User: A tyrosine on one of the target's strands lies against two neighbouring side chains of my nanobody. The target is a DUF4258 domain-containing protein from a Candidatus Pacearchaeota archaeon.

Target: MKIILTQHVKEQMEERGISEDEIINTIKYPENTRKIDELYYAQKKTAQGTIEVVYEKQSYIKVITVYPL

Starting nanobody: QVQLQESGGGLVMTGGSLRLSCAVSGRTSRLIIVAWFRQAPGKEREFVSGMQWAIGRTYSADSVKDRFTISRDKTKNTVYLQMNSLKPEDTAVYYCAASNYGGGPEDFTPDGDWYWGQGTQVTVSS

The predicted pose of the binder on its target:
């Protein structure tokens, strides 16, 4: 399944020091995932702290936003 | 696709309380954050209090964090701002706003990609 990072998310990654690998790993191997309405909220600890990745899932995964907790 | 309408503003004495309401309608299933902002005459619009729409984590500006509380009624799609211990410095037009983006504390800024309400006036007299 293909994972899409929007320009907005790429800017958030640069501002917050979050790598593409960390996002992908959070989606594939989350420590916690919740689905609320149309969105999934996945969490995973990284070396820099816990991050939350918000995405929608269709025929592909579109990352909406990412932020540290 | 999202519409917001504020209500509950008015005139109140210093030390008093008000509760603002924001009715949120339209396509709310993709909302990430909701917030209250305010703008006093001659000043720029500033963040007051915000929350993650679905998860419910809240953030407040330091100047109001001990006095103002944001909350949401999921059954009515209504967002509230409970304002206690009001001061004349709180006099402003208060705006409700929602966004499909953001989610962390740094995302609560007026220049974000927000749907805005029309505002409700709060006047605190001495």
């Amino acid at each position: 399944m293909k994972i899409i990072l929007t320009q907005h998310v790429k800017e958030q990654m640069e501002e917050r020091g979050i790598s593409e690998d960390e996002i992908i790993n959070t989606i594939k191997y989350p420590e916690n995932t919740r689905k609320i309405d149309e969105l999934y909220y996945a969490q995973k600890k990284t070396a820099q702290g816990t991050i939350e990745v918000v995405y929608e899932k269709q025929s592909y995964i579109k990352v909406i936003t990412v932020y540290p907790l | 696709q999202v519409q917001l309408q504020e209500s509950g503003g008015g005139l109140v004495m210093t030390g008093g309380s008000l509760r603002l309401s924001c009715a949120v309608s339209g396509r709310t299933s993709r909302l990430i954050i909701v917030a209250w902002f305010r703008q006093a005459p001659g000043k720029e619009r500033e963040f007051v209090s915000g929350m993650q729409w679905a998860i419910g984590r809240t953030y407040s500006a330091d100047s109001v964090k001990d006095r103002f509380t944001i909350s949401r009624d999921k059954t009515k799609n209504t967002v509230y701002l409970q304002m206690n211990s009001l001061k004349p410095e709180d006099t402003a037009v208060y705006y409700c706003a929602a966004s499909n983006y953001g989610g962390g504390p740094e995302d609560f800024t007026p220049d974000g990609d927000w749907y805005w309400g029309q505002g409700t006036q709060v006047t605190v007299s001495s």

Advisor: That is target Tyr41. All structures and outcomes here are computed, so any verdict on binding is a prediction, not a measurement. Numbering runs sequentially along each chain, without an antibody scheme. Each mutant is built on and compared with the reference, the best nanobody so far.

User: What does p.Ile55Asp do?

Advisor: Ile55 in CDR2 rests against target Arg34 and Tyr41. The mutant ranks about the same, so the reference stays. Aspartate forms a salt bridge with Arg34 but leaves Tyr41, and binder Arg27 loses its bridge to target Glu38. Gain and losses may cancel.

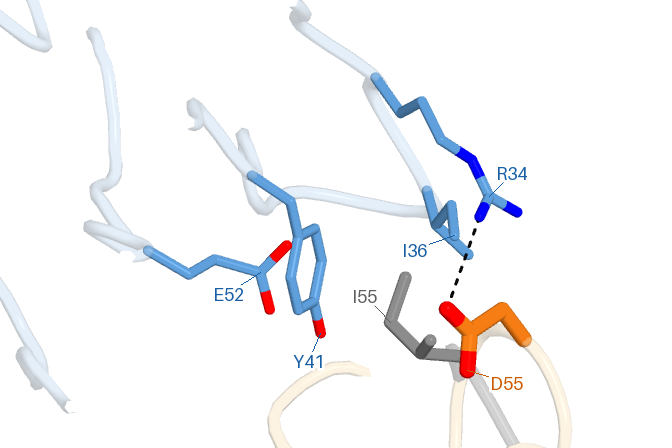
Here p.Ile55Asp appears with the old side chain gray, the new one orange, and target residues, including Arg34 and Tyr41, blue. Only one of the repeated predictions is pictured each time, with dashes for its possible hydrogen bonds; the text goes by what most predictions agree on, which may be fewer bonds.

User: And p.Asp107Asn?

Advisor: Asp107 in CDR3 forms a salt bridge with Arg16 on a target helix. This mutant ranks worse and cannot be placed reliably. Asparagine is similar in size but neutral, suggesting that the charge matters.

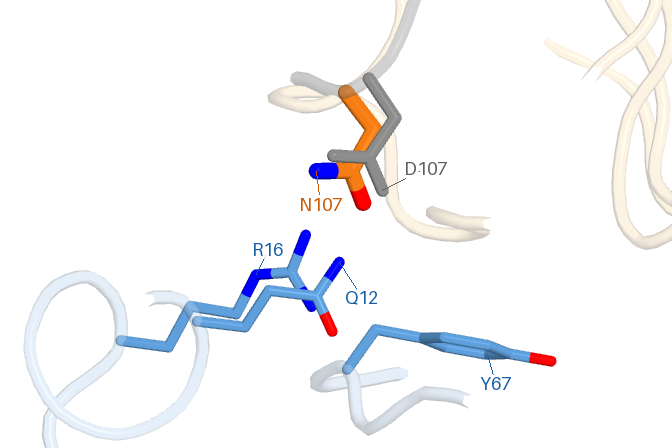
The p.Asp107Asn site is shown with target Gln12, Arg16 and Tyr67.

User: How about p.Ser29Lys + p.Glu106Asp?

Advisor: Ser29 in CDR1 touches target Asp37 and Glu38, hydrogen bonding to the latter, while Glu106 in CDR3 grazes target Arg16. The pair ranks better and becomes the reference. Lys29 touches both acids without that bond, and Asp106 has no lasting contact. Binder Ile32 gains target Ile64, while binder Arg27 loses its Glu38 bridge. Lysine may suit the acidic loop, but neither mutation is tested alone.

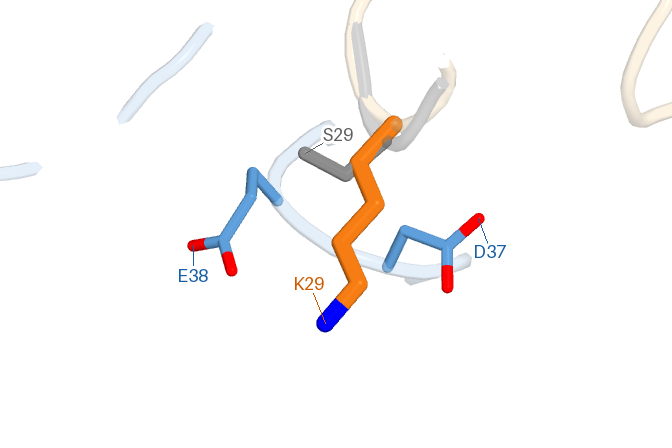
Target Asp37 and Glu38 accompany p.Ser29Lys.

User: What about p.Asn100Gly + p.Tyr101Leu?

Advisor: In CDR3, Asn100 brushes target Ile64 and Tyr101 leans on target His8. The mutant ranks better, so both mutations carry forward. The new residues keep those same partners, and binder Ile32 loses Ile64. These contacts do not explain the gain.

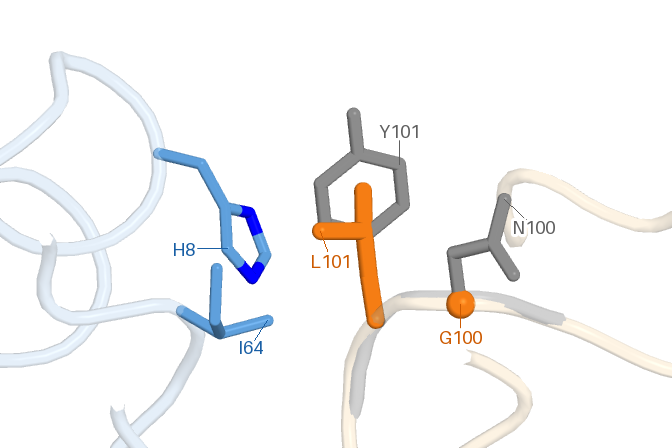
The pair p.Asn100Gly + p.Tyr101Leu appears with target His8 and Ile64.

User: And p.Arg57Lys + p.Leu101Phe?

Advisor: Arg57 in CDR2 bridges to target Glu52, touches target Leu69 and lies near the like charge of target Arg34. Leu101 meets target His8. This ranks far worse, with no dependable placement. Lysine's shorter reach or phenylalanine's rigid ring could be responsible, although the earlier tyrosine fits at 101.

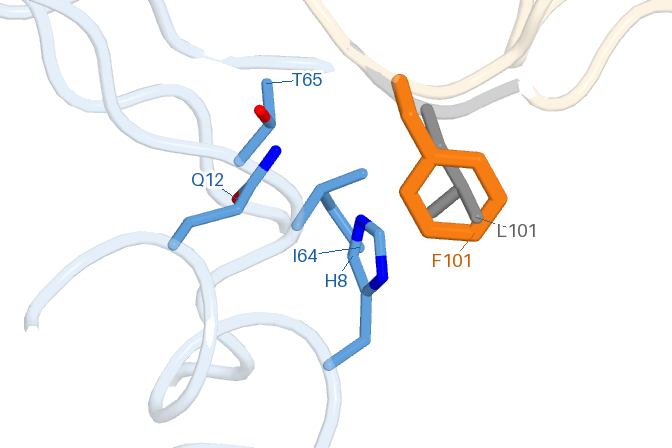
The p.Leu101Phe site is drawn with target His8, Gln12, Ile64 and Thr65.

User: What happens with p.Ile55Leu?

Advisor: Ile55 now contacts target Tyr41. Leucine ranks better and joins the reference. It keeps the same partner, so its different branching perhaps fits the aromatic ring more comfortably.

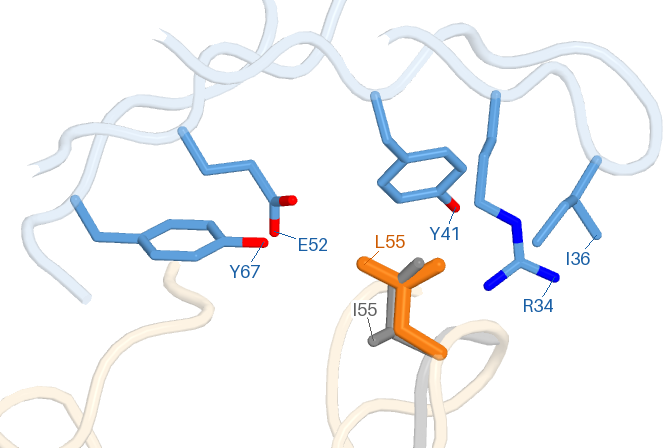
Target Arg34, Ile36 and Tyr41 are shown around p.Ile55Leu.

User: And p.Ala54Pro?

Advisor: Ala54 in CDR2 nestles against target Ile36 and Tyr41. With proline, the design ranks far worse. Both contacts persist and offer no explanation, though proline may strain the loop backbone.

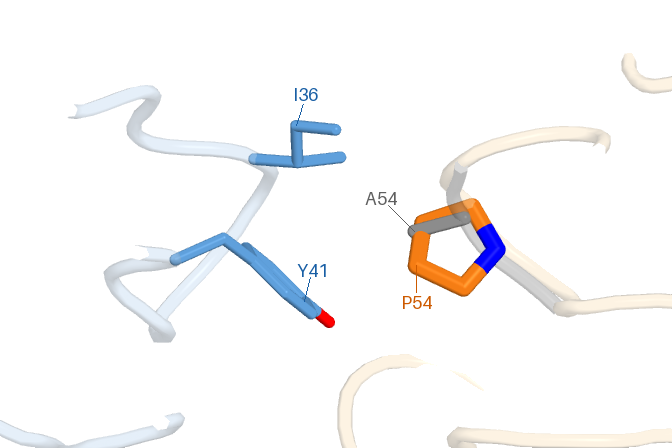
This view shows p.Ala54Pro with target Ile36 and Tyr41.

User: How does p.Pro105Glu + p.Asp107Gln fare?

Advisor: Pro105 in CDR3 skims target Pro68, and Asp107 pairs with target Arg16. The combination ranks far worse. Glu105 finds no stable partner, Gln107 hydrogen bonds to target Gln12, and binder Asp106 takes over the Arg16 bridge. That substitute apparently cannot offset losing the original acid, proline's rigidity, or both.

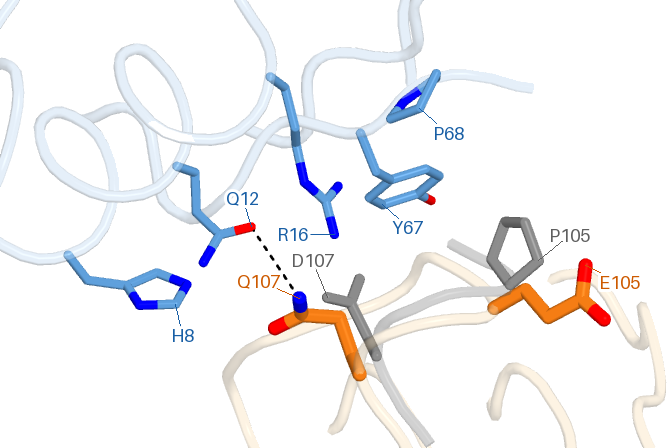
The pair p.Pro105Glu + p.Asp107Gln is drawn with target Gln12, Arg16 and Pro68.

User: What about p.Ile32Gly + p.Leu55Arg?

Advisor: Ile32 in CDR1 lightly contacts target Leu39, Tyr41, Val54 and Thr65, while Leu55 rests on Tyr41. The mutant ranks far worse, and its placement is uncertain. Glycine may leave a hollow over the strands, or arginine may be repelled by target Arg34.

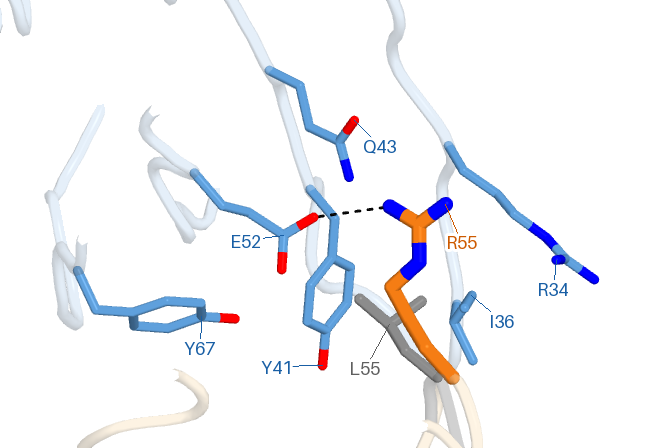
Target Arg34, Tyr41 and Glu52 appear with p.Leu55Arg.

User: And p.Leu55Gly + p.Asp107Val?

Advisor: Leu55 contacts target Tyr41, and Asp107 bridges to target Arg16. Replacing both ranks far worse and yields no trustworthy arrangement. Losing either the hydrophobic contact or the charge pair could contribute.

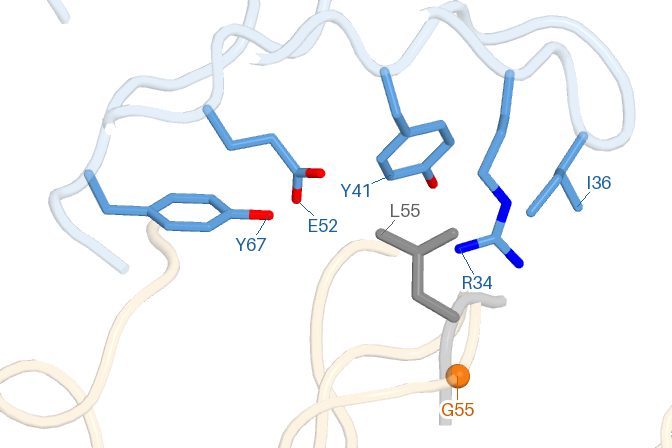
The p.Leu55Gly site is shown with target Arg34, Ile36 and Tyr41.

User: What does p.Gln52His do?

Advisor: Gln52 in CDR2 hydrogen bonds to target Tyr67. Histidine ranks better, making this the reference. It keeps that bond and adds contact with target Tyr41, so a ring that can both pack and hydrogen bond probably suits these tyrosines. Elsewhere, binder Ile32 gains target Thr65, binder Leu55 gains target Arg34, and binder Lys29 loses target Glu38.

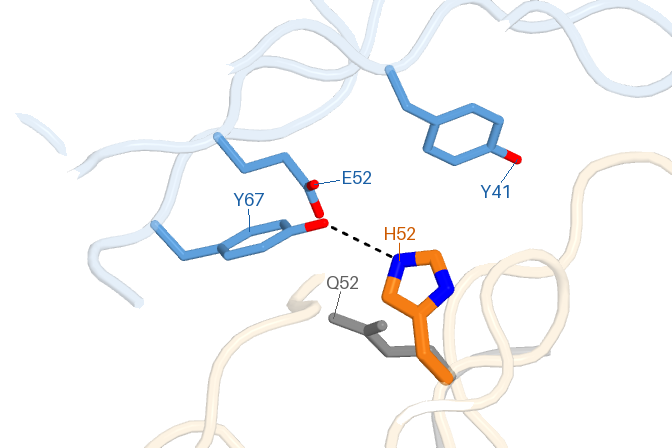
Target Tyr41, Glu52 and Tyr67 are drawn around p.Gln52His.

User: How about p.Gly102Asn?

Advisor: Gly102 in CDR3 makes a backbone hydrogen bond to target Thr65. The mutant ranks far worse. Asn102 holds no consistent contact, binder Leu101 makes backbone bonds to target His8 and Thr65, and binder Ile32 leaves Thr65. Adding a side chain seems to shift the loop.

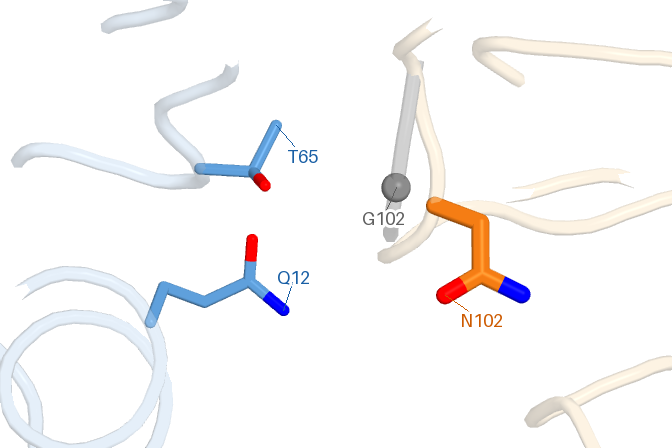
This view shows p.Gly102Asn with target Gln12 and Thr65.

User: And p.Ile32Val + p.Asp107Ser?

Advisor: Ile32 sits against target Thr65, and Asp107 pairs with target Arg16. Together the mutations rank far worse, leaving the binding geometry unresolved. The missing charge is a plausible cause, though the smaller valine may also cost packing.

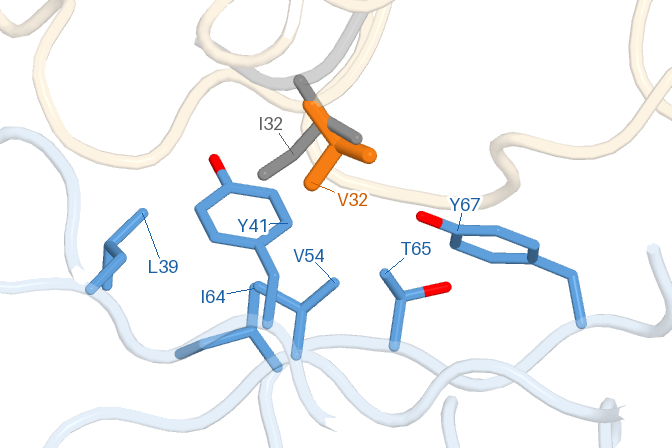
The p.Ile32Val site appears with target Leu39, Tyr41, Val54 and Thr65.

User: What happens with p.Leu101Asn?

Advisor: Leu101 lies against target His8. Asparagine ranks worse, despite keeping that contact and adding a hydrogen bond to it. The bond may not repay the cost of stripping water from a polar amide.

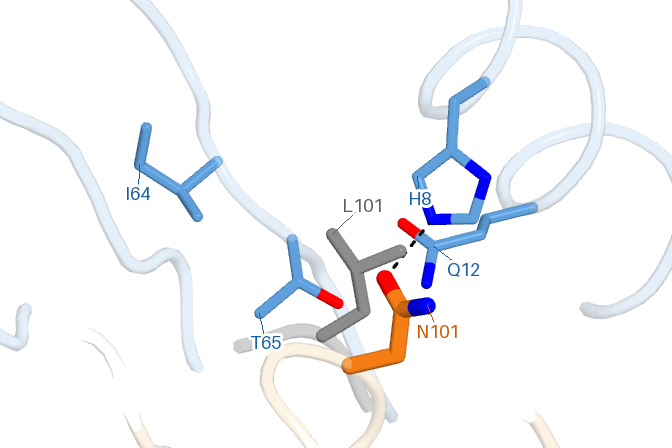
Target His8, Gln12, Ile64 and Thr65 accompany p.Leu101Asn.

User: What about p.Gly102Asp + p.Gly103Met?

Advisor: Gly102 bonds through its backbone to target Thr65, and neighbouring Gly103 just reaches target Tyr67. This mutant ranks far worse and has no reliable docking position. This stretch of CDR3 probably needs glycine's small size or flexibility at one or both positions.

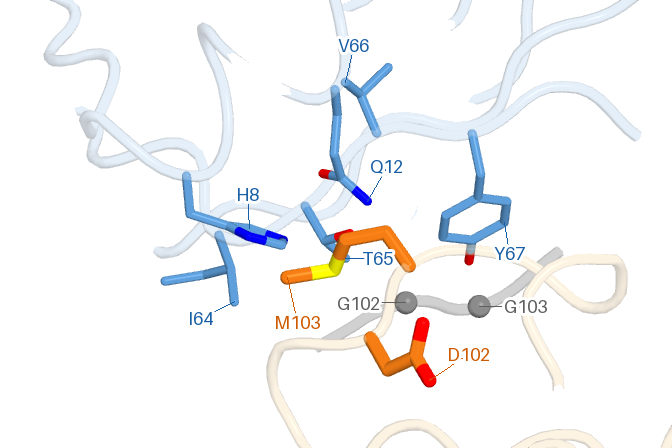
The p.Gly102Asp + p.Gly103Met mutant is laid onto the reference's pose, with target Thr65, Val66 and Tyr67.

User: And p.Lys29Phe?

Advisor: Lys29 touches target Asp37. The design ranks worse with phenylalanine, although the contact remains. An acidic loop likely prefers a positive neighbour to a nonpolar ring.

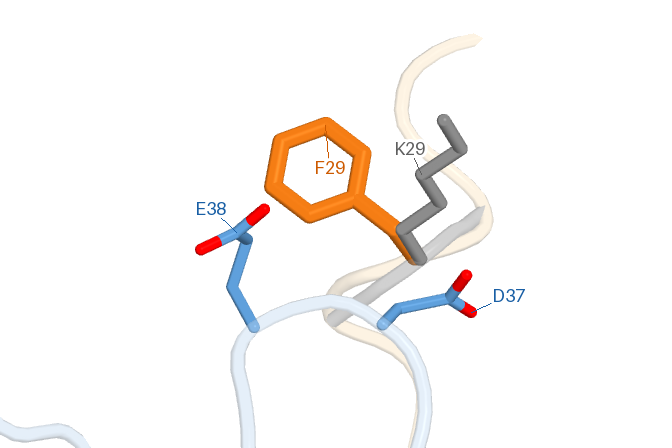
The p.Lys29Phe site is drawn with target Asp37 and Glu38.

User: How does p.Arg57Asn fare?

Advisor: Arg57 forms a salt bridge with target Glu52. Asparagine ranks far worse and makes no sustained contact, presumably because it lacks both the reach and the charge.

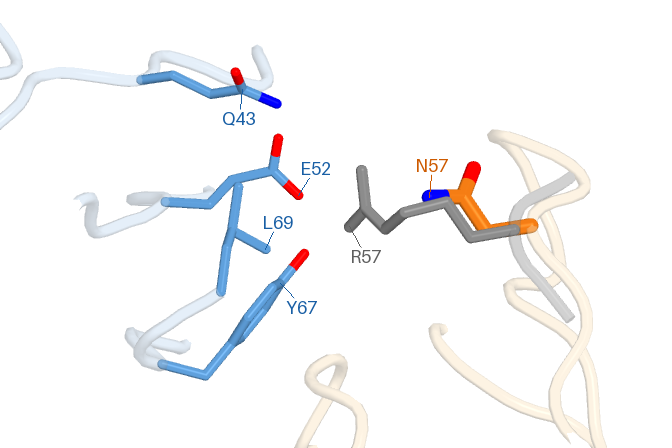
Target Gln43, Glu52, Tyr67 and Leu69 appear with p.Arg57Asn.

User: Which design is best overall?

Advisor: The one carrying p.Ser29Lys + p.Gln52His + p.Ile55Leu + p.Asn100Gly + p.Tyr101Leu + p.Glu106Asp. It ranks far better than the start, with a confidently predicted interface.

Its sequence: QVQLQESGGGLVMTGGSLRLSCAVSGRTKRLIIVAWFRQAPGKEREFVSGMHWALGRTYSADSVKDRFTISRDKTKNTVYLQMNSLKPEDTAVYYCAASGLGGGPDDFTPDGDWYWGQGTQVTVSS

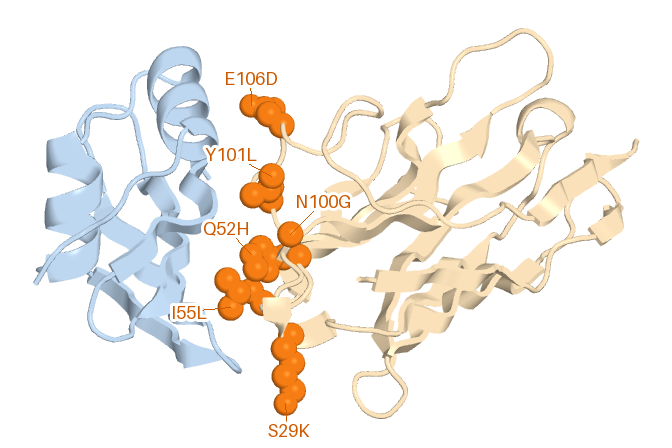
The whole complex shows the target pale blue, the binder pale orange, and side chains that differ from the start as orange spheres.

User: What does this target want from a binder?

Advisor: The predictions favor compact packing on the target's strands. Binder His52, Ala54 and Leu55 gather around target Tyr41, with the histidine also bonding to target Tyr67, while binder Ile32 covers target Thr65. In CDR3, they favor a nonpolar Leu101 against target His8 and a glycine at 102 whose backbone can reach Thr65.

They also favor complementary charges: binder Asp107 with target Arg16, binder Arg57 with target Glu52, and probably binder Lys29 beside target Asp37. Binder Arg30 bridges to target Glu38 and Glu56, though no mutant tests it.

On the binder, the predictions argue against neutralizing 57 or 107, proline at 54, a side chain at 102, asparagine at 101 and phenylalanine at 29.